# Mutating a minibinder against a Chitinophaga DUF4907 domain-containing protein

Target sequence: MTKRKLIWTVPLTLLLLPAAYRYHRHASPDADMVQLTVVPFETGGGWGYQVMVDHRSFICQDVIPGIAGNRPFRTKTDAQRVGQAVVEKLMAHQRPTITLTELMKMQVAGVQ

Starting binder sequence: MPYYLPRPGILFLDLRDPADRALLAALVARARAAGRRLEVWPLGDSPHPDRVVVRFDDPDLAREVARWERDGRISPRFPVRPR

The site on this Chitinophaga DUF4907 domain-containing protein comprised a strand running from M33 to T37, a nonpolar patch around V53, F58 and L90, and a loop from H93 to P96. The 83-residue minibinder laid its first strand along target V34 and L36 and covered the patch with side chains from its other strands.

All structures and binding outcomes here were predicted by computation, and none came from an assay. Each mutant was built on and compared with the template, the best design up to that point.

## 1. Y3F and R51V

Y3F with R51V was predicted to destabilize the complex severely. Binder Y3 had formed a backbone hydrogen bond with target L36 and rested on V87, while binder R51 lay against target F58 and hydrogen-bonded to its backbone. Valine cannot make that side-chain bond, and phenylalanine lacks tyrosine's hydroxyl. The mutant had no reliable pose, and either mutation could have been responsible.

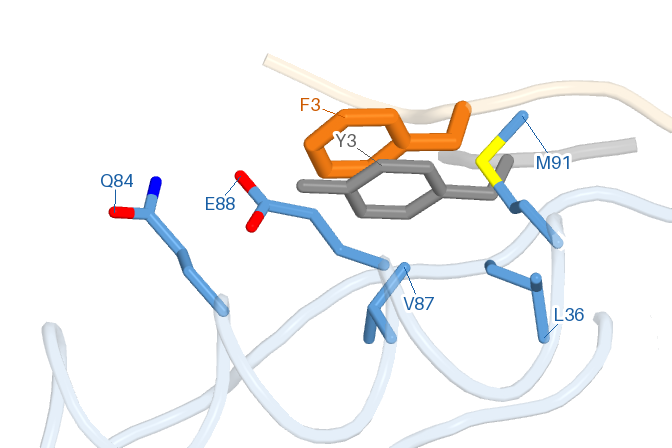
Y3F near target L36, V87 and E88, with the old side chain in gray, the new one in orange and target residues in blue. Each close-up shows one of several predicted models, with close polar atoms joined by dashes; the description keeps to bonds found in a majority of the models.

## 2. P2R

With P2R, predicted binding was weaker. Binder P2 had sat against target Q35, just ahead of the paired strand, and the arginine mutant could not be placed with confidence. Proline's rigid ring may have steadied the entry into that strand in a way a flexible side chain could not.

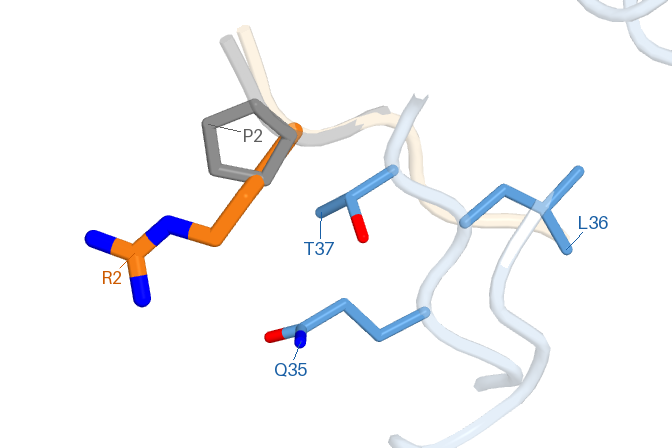
P2R beside target Q35, L36 and T37.

## 3. R70F

R70F was predicted to weaken binding sharply, leaving the pose uncertain. Binder R70, in the second helix, had no steady contact with the target, so lost contacts did not explain the result. Replacing a charge with a greasy ring may have disturbed the binder itself.

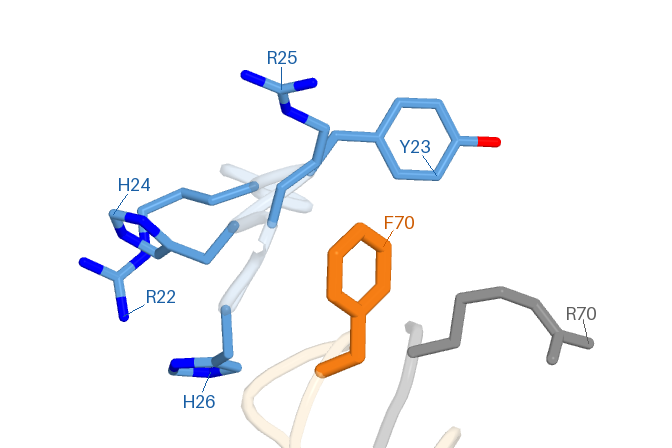
R70F with target residues R22 through H26.

## 4. R55M

The R55M mutant was predicted to bind more weakly and had no dependable pose. From the fourth strand, binder R55 had leaned on target H93 and hydrogen-bonded to it. Methionine keeps a long side chain but cannot donate a hydrogen bond, which suggested that this edge of the site needed a polar group.

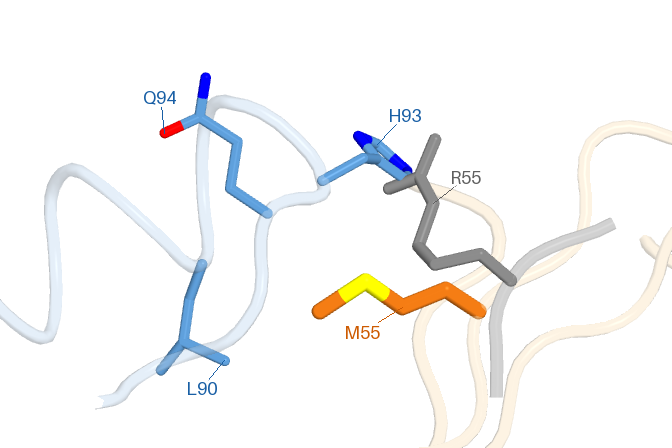
R55M near target L90, H93 and Q94.

## 5. D71I

D71I was predicted to be damaging, and its binding mode was unresolved. Binder D71, in the second helix, had made no persistent target contact, so the interface offered no explanation.

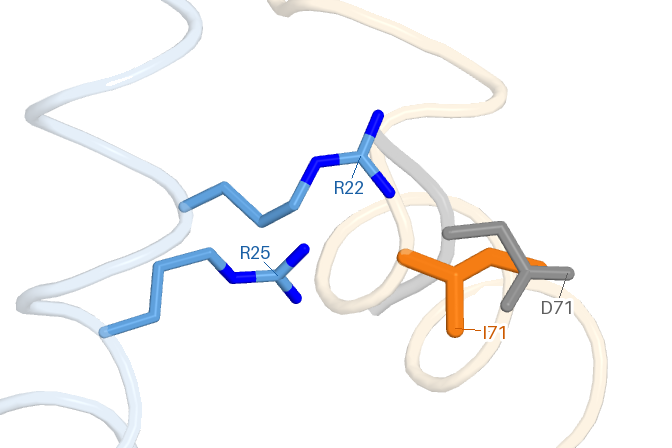
D71I laid onto the template's pose, with target R22 and R25.

## 6. Y3L and F78Y

Predicted binding was much weaker with Y3L and F78Y, and no convincing pose emerged. Leucine removed the aromatic ring that binder Y3 had set against target V87. Tyrosine added a hydroxyl to binder F78, a loop residue that had touched target D54. Their effects could not be separated.

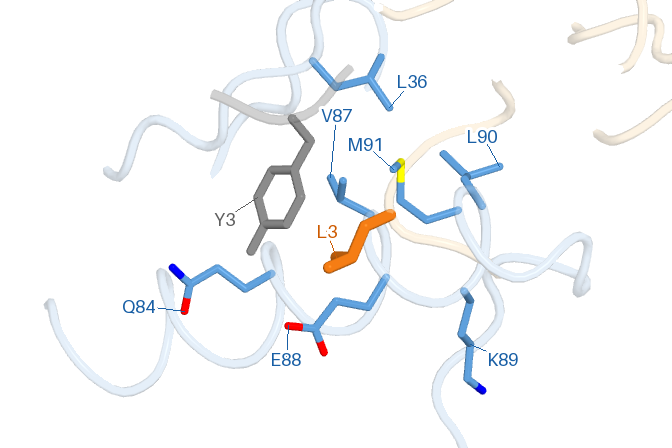
Y3L laid onto the template's pose, near target L36, V87 and M91.

## 7. Y3E and R7Q

Together, Y3E and R7Q were predicted to destabilize the complex greatly, with no trustworthy pose. Binder R7 had reached from a loop to hydrogen-bond with the target backbone at A31, D32 and M33, lie along D32 to V34, and form a salt bridge with D54. Neutral glutamine cannot make that bridge, while glutamate at binder position 3 brought a charge toward nonpolar target V87. Either was a plausible cause.

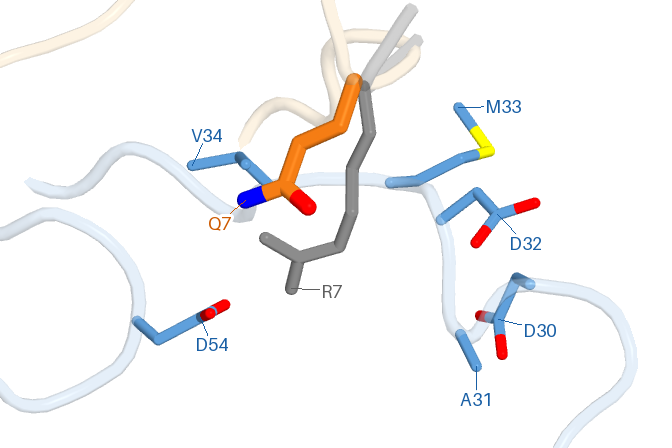
R7Q near target D30 through V34 and D54.

## 8. Y4S and F12W

The combination of Y4S and F12W was predicted to be highly damaging. Binder Y4 had covered target M33 and Q35 and hydrogen-bonded to Q35, while binder F12, in the second strand, nestled among target V34, V53, F58 and L90. Serine may have covered too little, or tryptophan may have crowded the patch. The pose was too uncertain to tell.

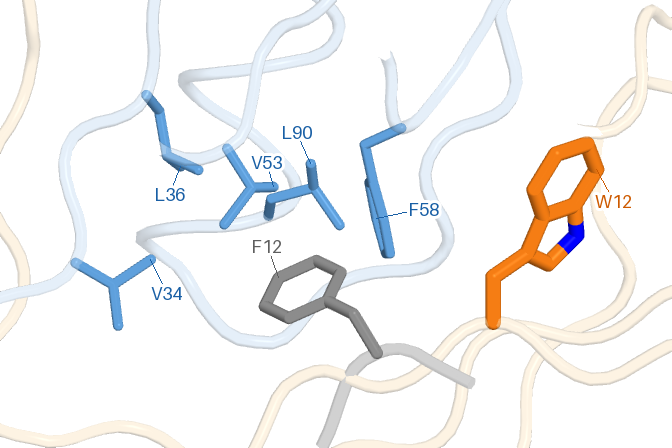
F12W among target V34, L36, V53, F58 and L90.

## 9. L5I and F12V

The mutant carrying L5I and F12V was predicted to bind far more weakly and could not be reliably positioned. Binder L5 had paired its backbone with target V34 and fitted its side chain against V34, L36 and M91. Both replacements were nonpolar, but isoleucine branches closer to the backbone than leucine, and valine is much smaller than F12. Hydrophobicity alone was apparently not enough at one or both positions.

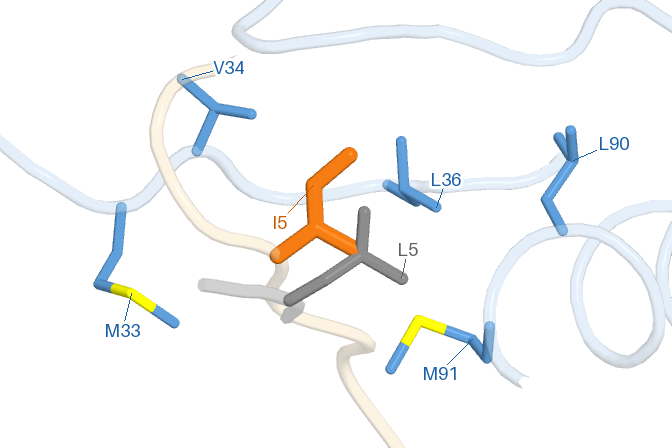
L5I near target V34, L36 and M91.

## 10. R7K and F12I

R7K plus F12I was predicted to weaken binding drastically, with no settled pose. Lysine kept the charge of binder R7 but lacked the flat guanidinium group that can donate hydrogen bonds in several directions. Isoleucine offered the target's nonpolar patch less surface than binder F12. Neither mutation could be singled out.

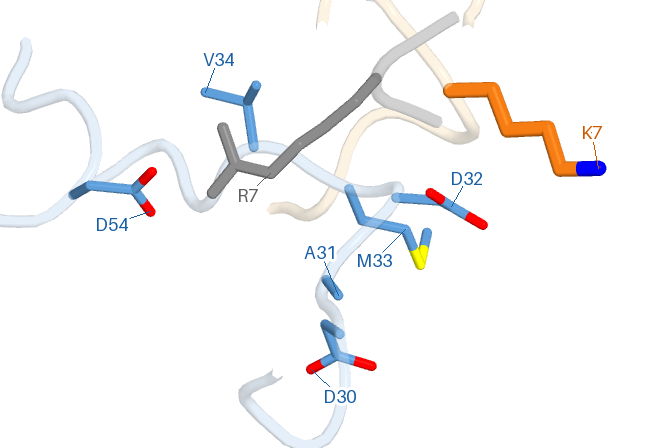
R7K near target A31, D32, M33 and D54.

## 11. E69F

For E69F, predicted binding was weaker and the placement doubtful. Like its helix neighbors R70 and D71, binder E69 had no lasting target contact. Swapping charge for a nonpolar side chain had been unfavorable at each of these positions, for reasons the contacts did not reveal.

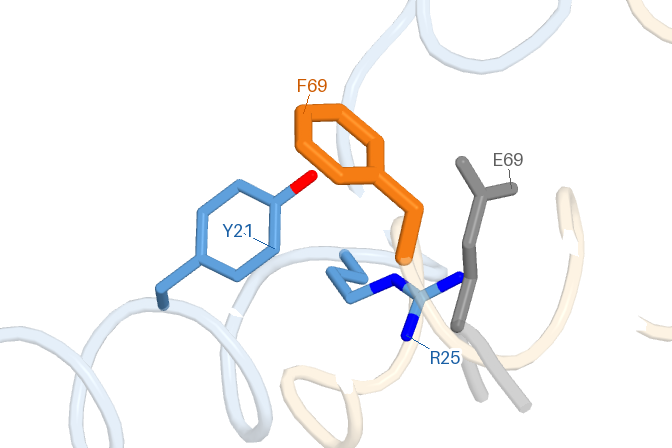
E69F laid onto the template's pose, with target Y21 and R25.

## 12. V52I

V52I was predicted to be very damaging, and the mutant lacked a credible pose. Binder V52, in the fourth strand, had only grazed target F58. So slight a contact hardly accounted for the loss, though the extra carbon might have strained the binder's own packing.

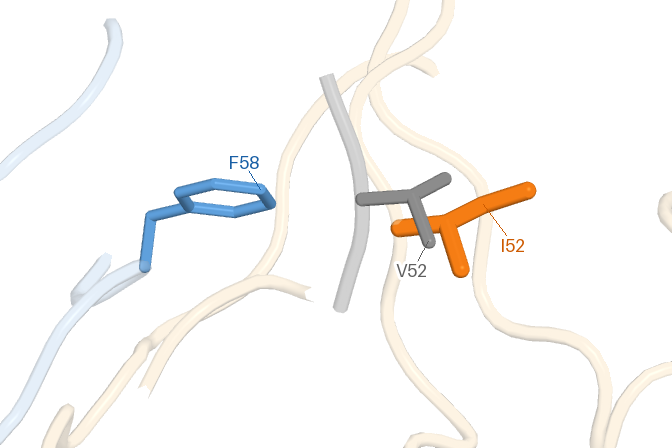
V52I laid onto the template's pose, beside target F58.

## 13. M1Q

M1Q was predicted to stabilize the complex and became the template. Binder M1 had only brushed target L36, and the glutamine made no steady contact. Elsewhere, binder Y3 now touched and hydrogen-bonded to target E88, and binder R55 gained a hydrogen bond to the backbone of target L90. The benefit therefore seemed indirect, perhaps because a polar residue suited the loose chain end.

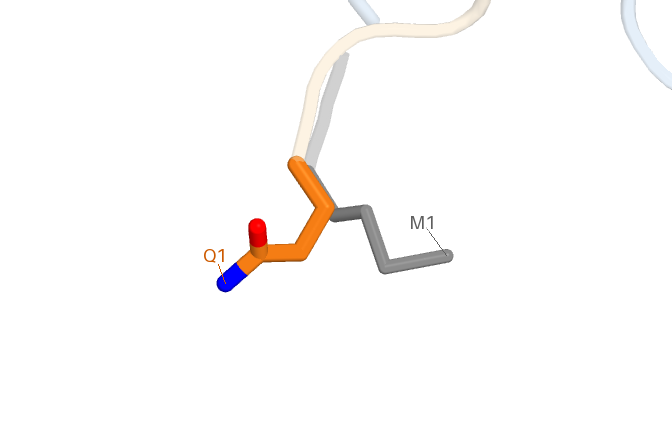
M1Q, with no target residue close enough to be drawn.

## 14. I74P

Added to M1Q, I74P was predicted to strengthen binding and was carried forward. This binder loop position had no steady target contact before or after. Binder R70 gained a salt bridge with target D32, while binder Y3 lost its contacts with target E88 and binder R7 stopped pressing on target M33. Proline may have stiffened the loop after the second helix and helped position R70.

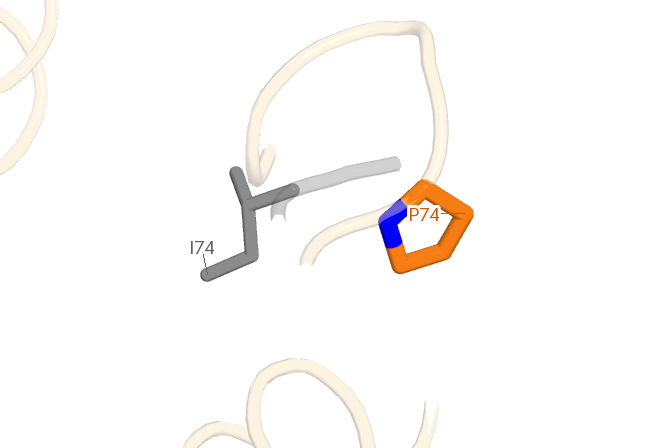
I74P with the old binder laid onto the new pose and no target residue near enough to be drawn.

## 15. F12Q

F12Q was predicted to bind much more weakly than the template carrying M1Q and I74P. Binder F12 had been lodged against target V34, V53 and F58. In a different pose, the glutamine paired its backbone with target F58, touched I59 and hydrogen-bonded to the backbone of C60. These bonds apparently did not make up for the lost nonpolar fit. Together with the paired mutants containing tryptophan, valine or isoleucine, this pointed to a preference for phenylalanine's size and shape.

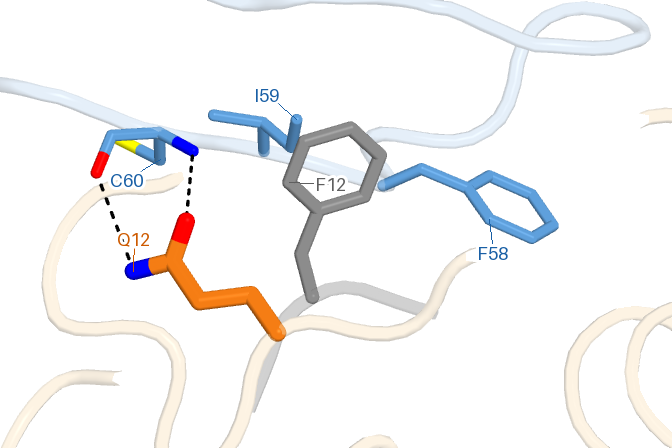
F12Q with the old binder laid onto the new pose, near target F58, I59 and C60.

## 16. G44P

G44P was predicted to be tolerated, leaving binding about unchanged, and the template stayed as it was. Binder G44, in a loop, had made glancing contact with target T97. The proline had no steady contact, and binder V53 lost its hold on target L90, apparently at little net cost.

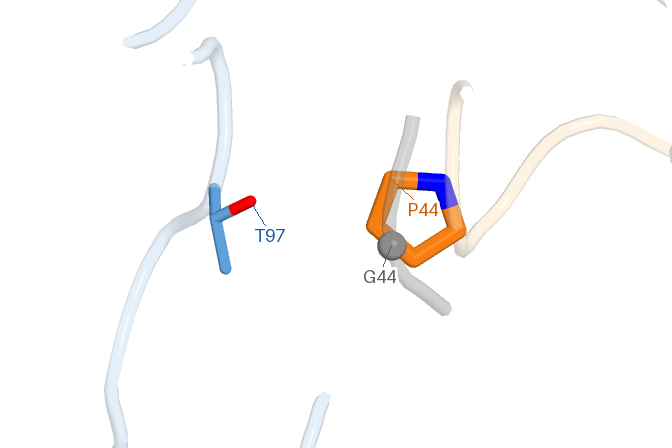
G44P beside target T97.

## 17. I10V and R55Y

I10V with R55Y was predicted to be advantageous, and both joined the template. Binder I10, in the second strand, had skimmed target V34, whereas the valine lightly touched target H93. Binder R55 had touched and hydrogen-bonded to target H93, while the tyrosine lay against H93 and Q94 and bonded to the Q94 backbone.

The pose shifted. Binder F12 gained contact with target L36 and L90, and binder D45 gained a backbone hydrogen bond to target Q61. Binder Y3 left target M91, and binder W41 left target H93 and Q94. Tyrosine supplies both a broad surface and the hydrogen-bond donor that methionine lacked, which may have helped, but its effect was not isolated from I10V.

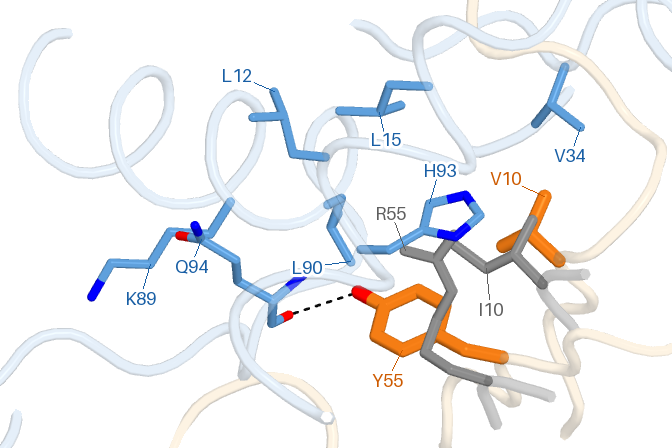
R55Y and I10V near target V34, L90, H93 and Q94.

## The best design

The best design carried M1Q, I10V, R55Y and I74P. It was predicted to bind far more tightly than the starting design, with a confidently modelled interface.

Final sequence: QPYYLPRPGVLFLDLRDPADRALLAALVARARAAGRRLEVWPLGDSPHPDRVVVYFDDPDLAREVARWERDGRPSPRFPVRPR

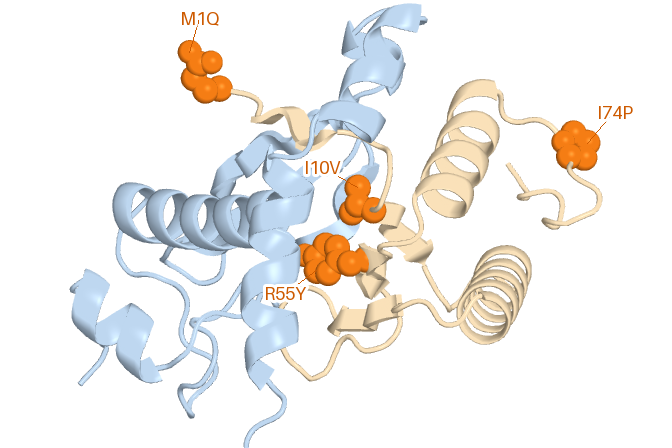
The final complex, with the target in pale blue, the binder in pale orange and side chains that differ from the start as orange spheres.

## What the predictions favored

The predictions favored a binder strand paired with target V34 and L36. Along it, binder P2 and Y4 covered target Q35, Y3 rested on V87, and L5 met L36 and M91. Arginine at binder position 7 tied target A31 to M33 together with D54. The nonpolar patch suited phenylalanine at binder position 12, flanked by L43, R51 and V53, while binder W41 covered target R95 and P96. Evidence for binder positions 3, 4, 5, 7 and 51 came only from paired mutations.

At the rim, the predictions favored a hydrogen-bonding side chain at binder position 55, with tyrosine accompanied by V10 faring best. They also favored glutamine at binder position 1, proline at 74, and arginine at 70 to pair with target D32. They disfavored glutamine at binder position 12, arginine at 2, methionine at 55, extra bulk at 52, and nonpolar replacements at 69 to 71.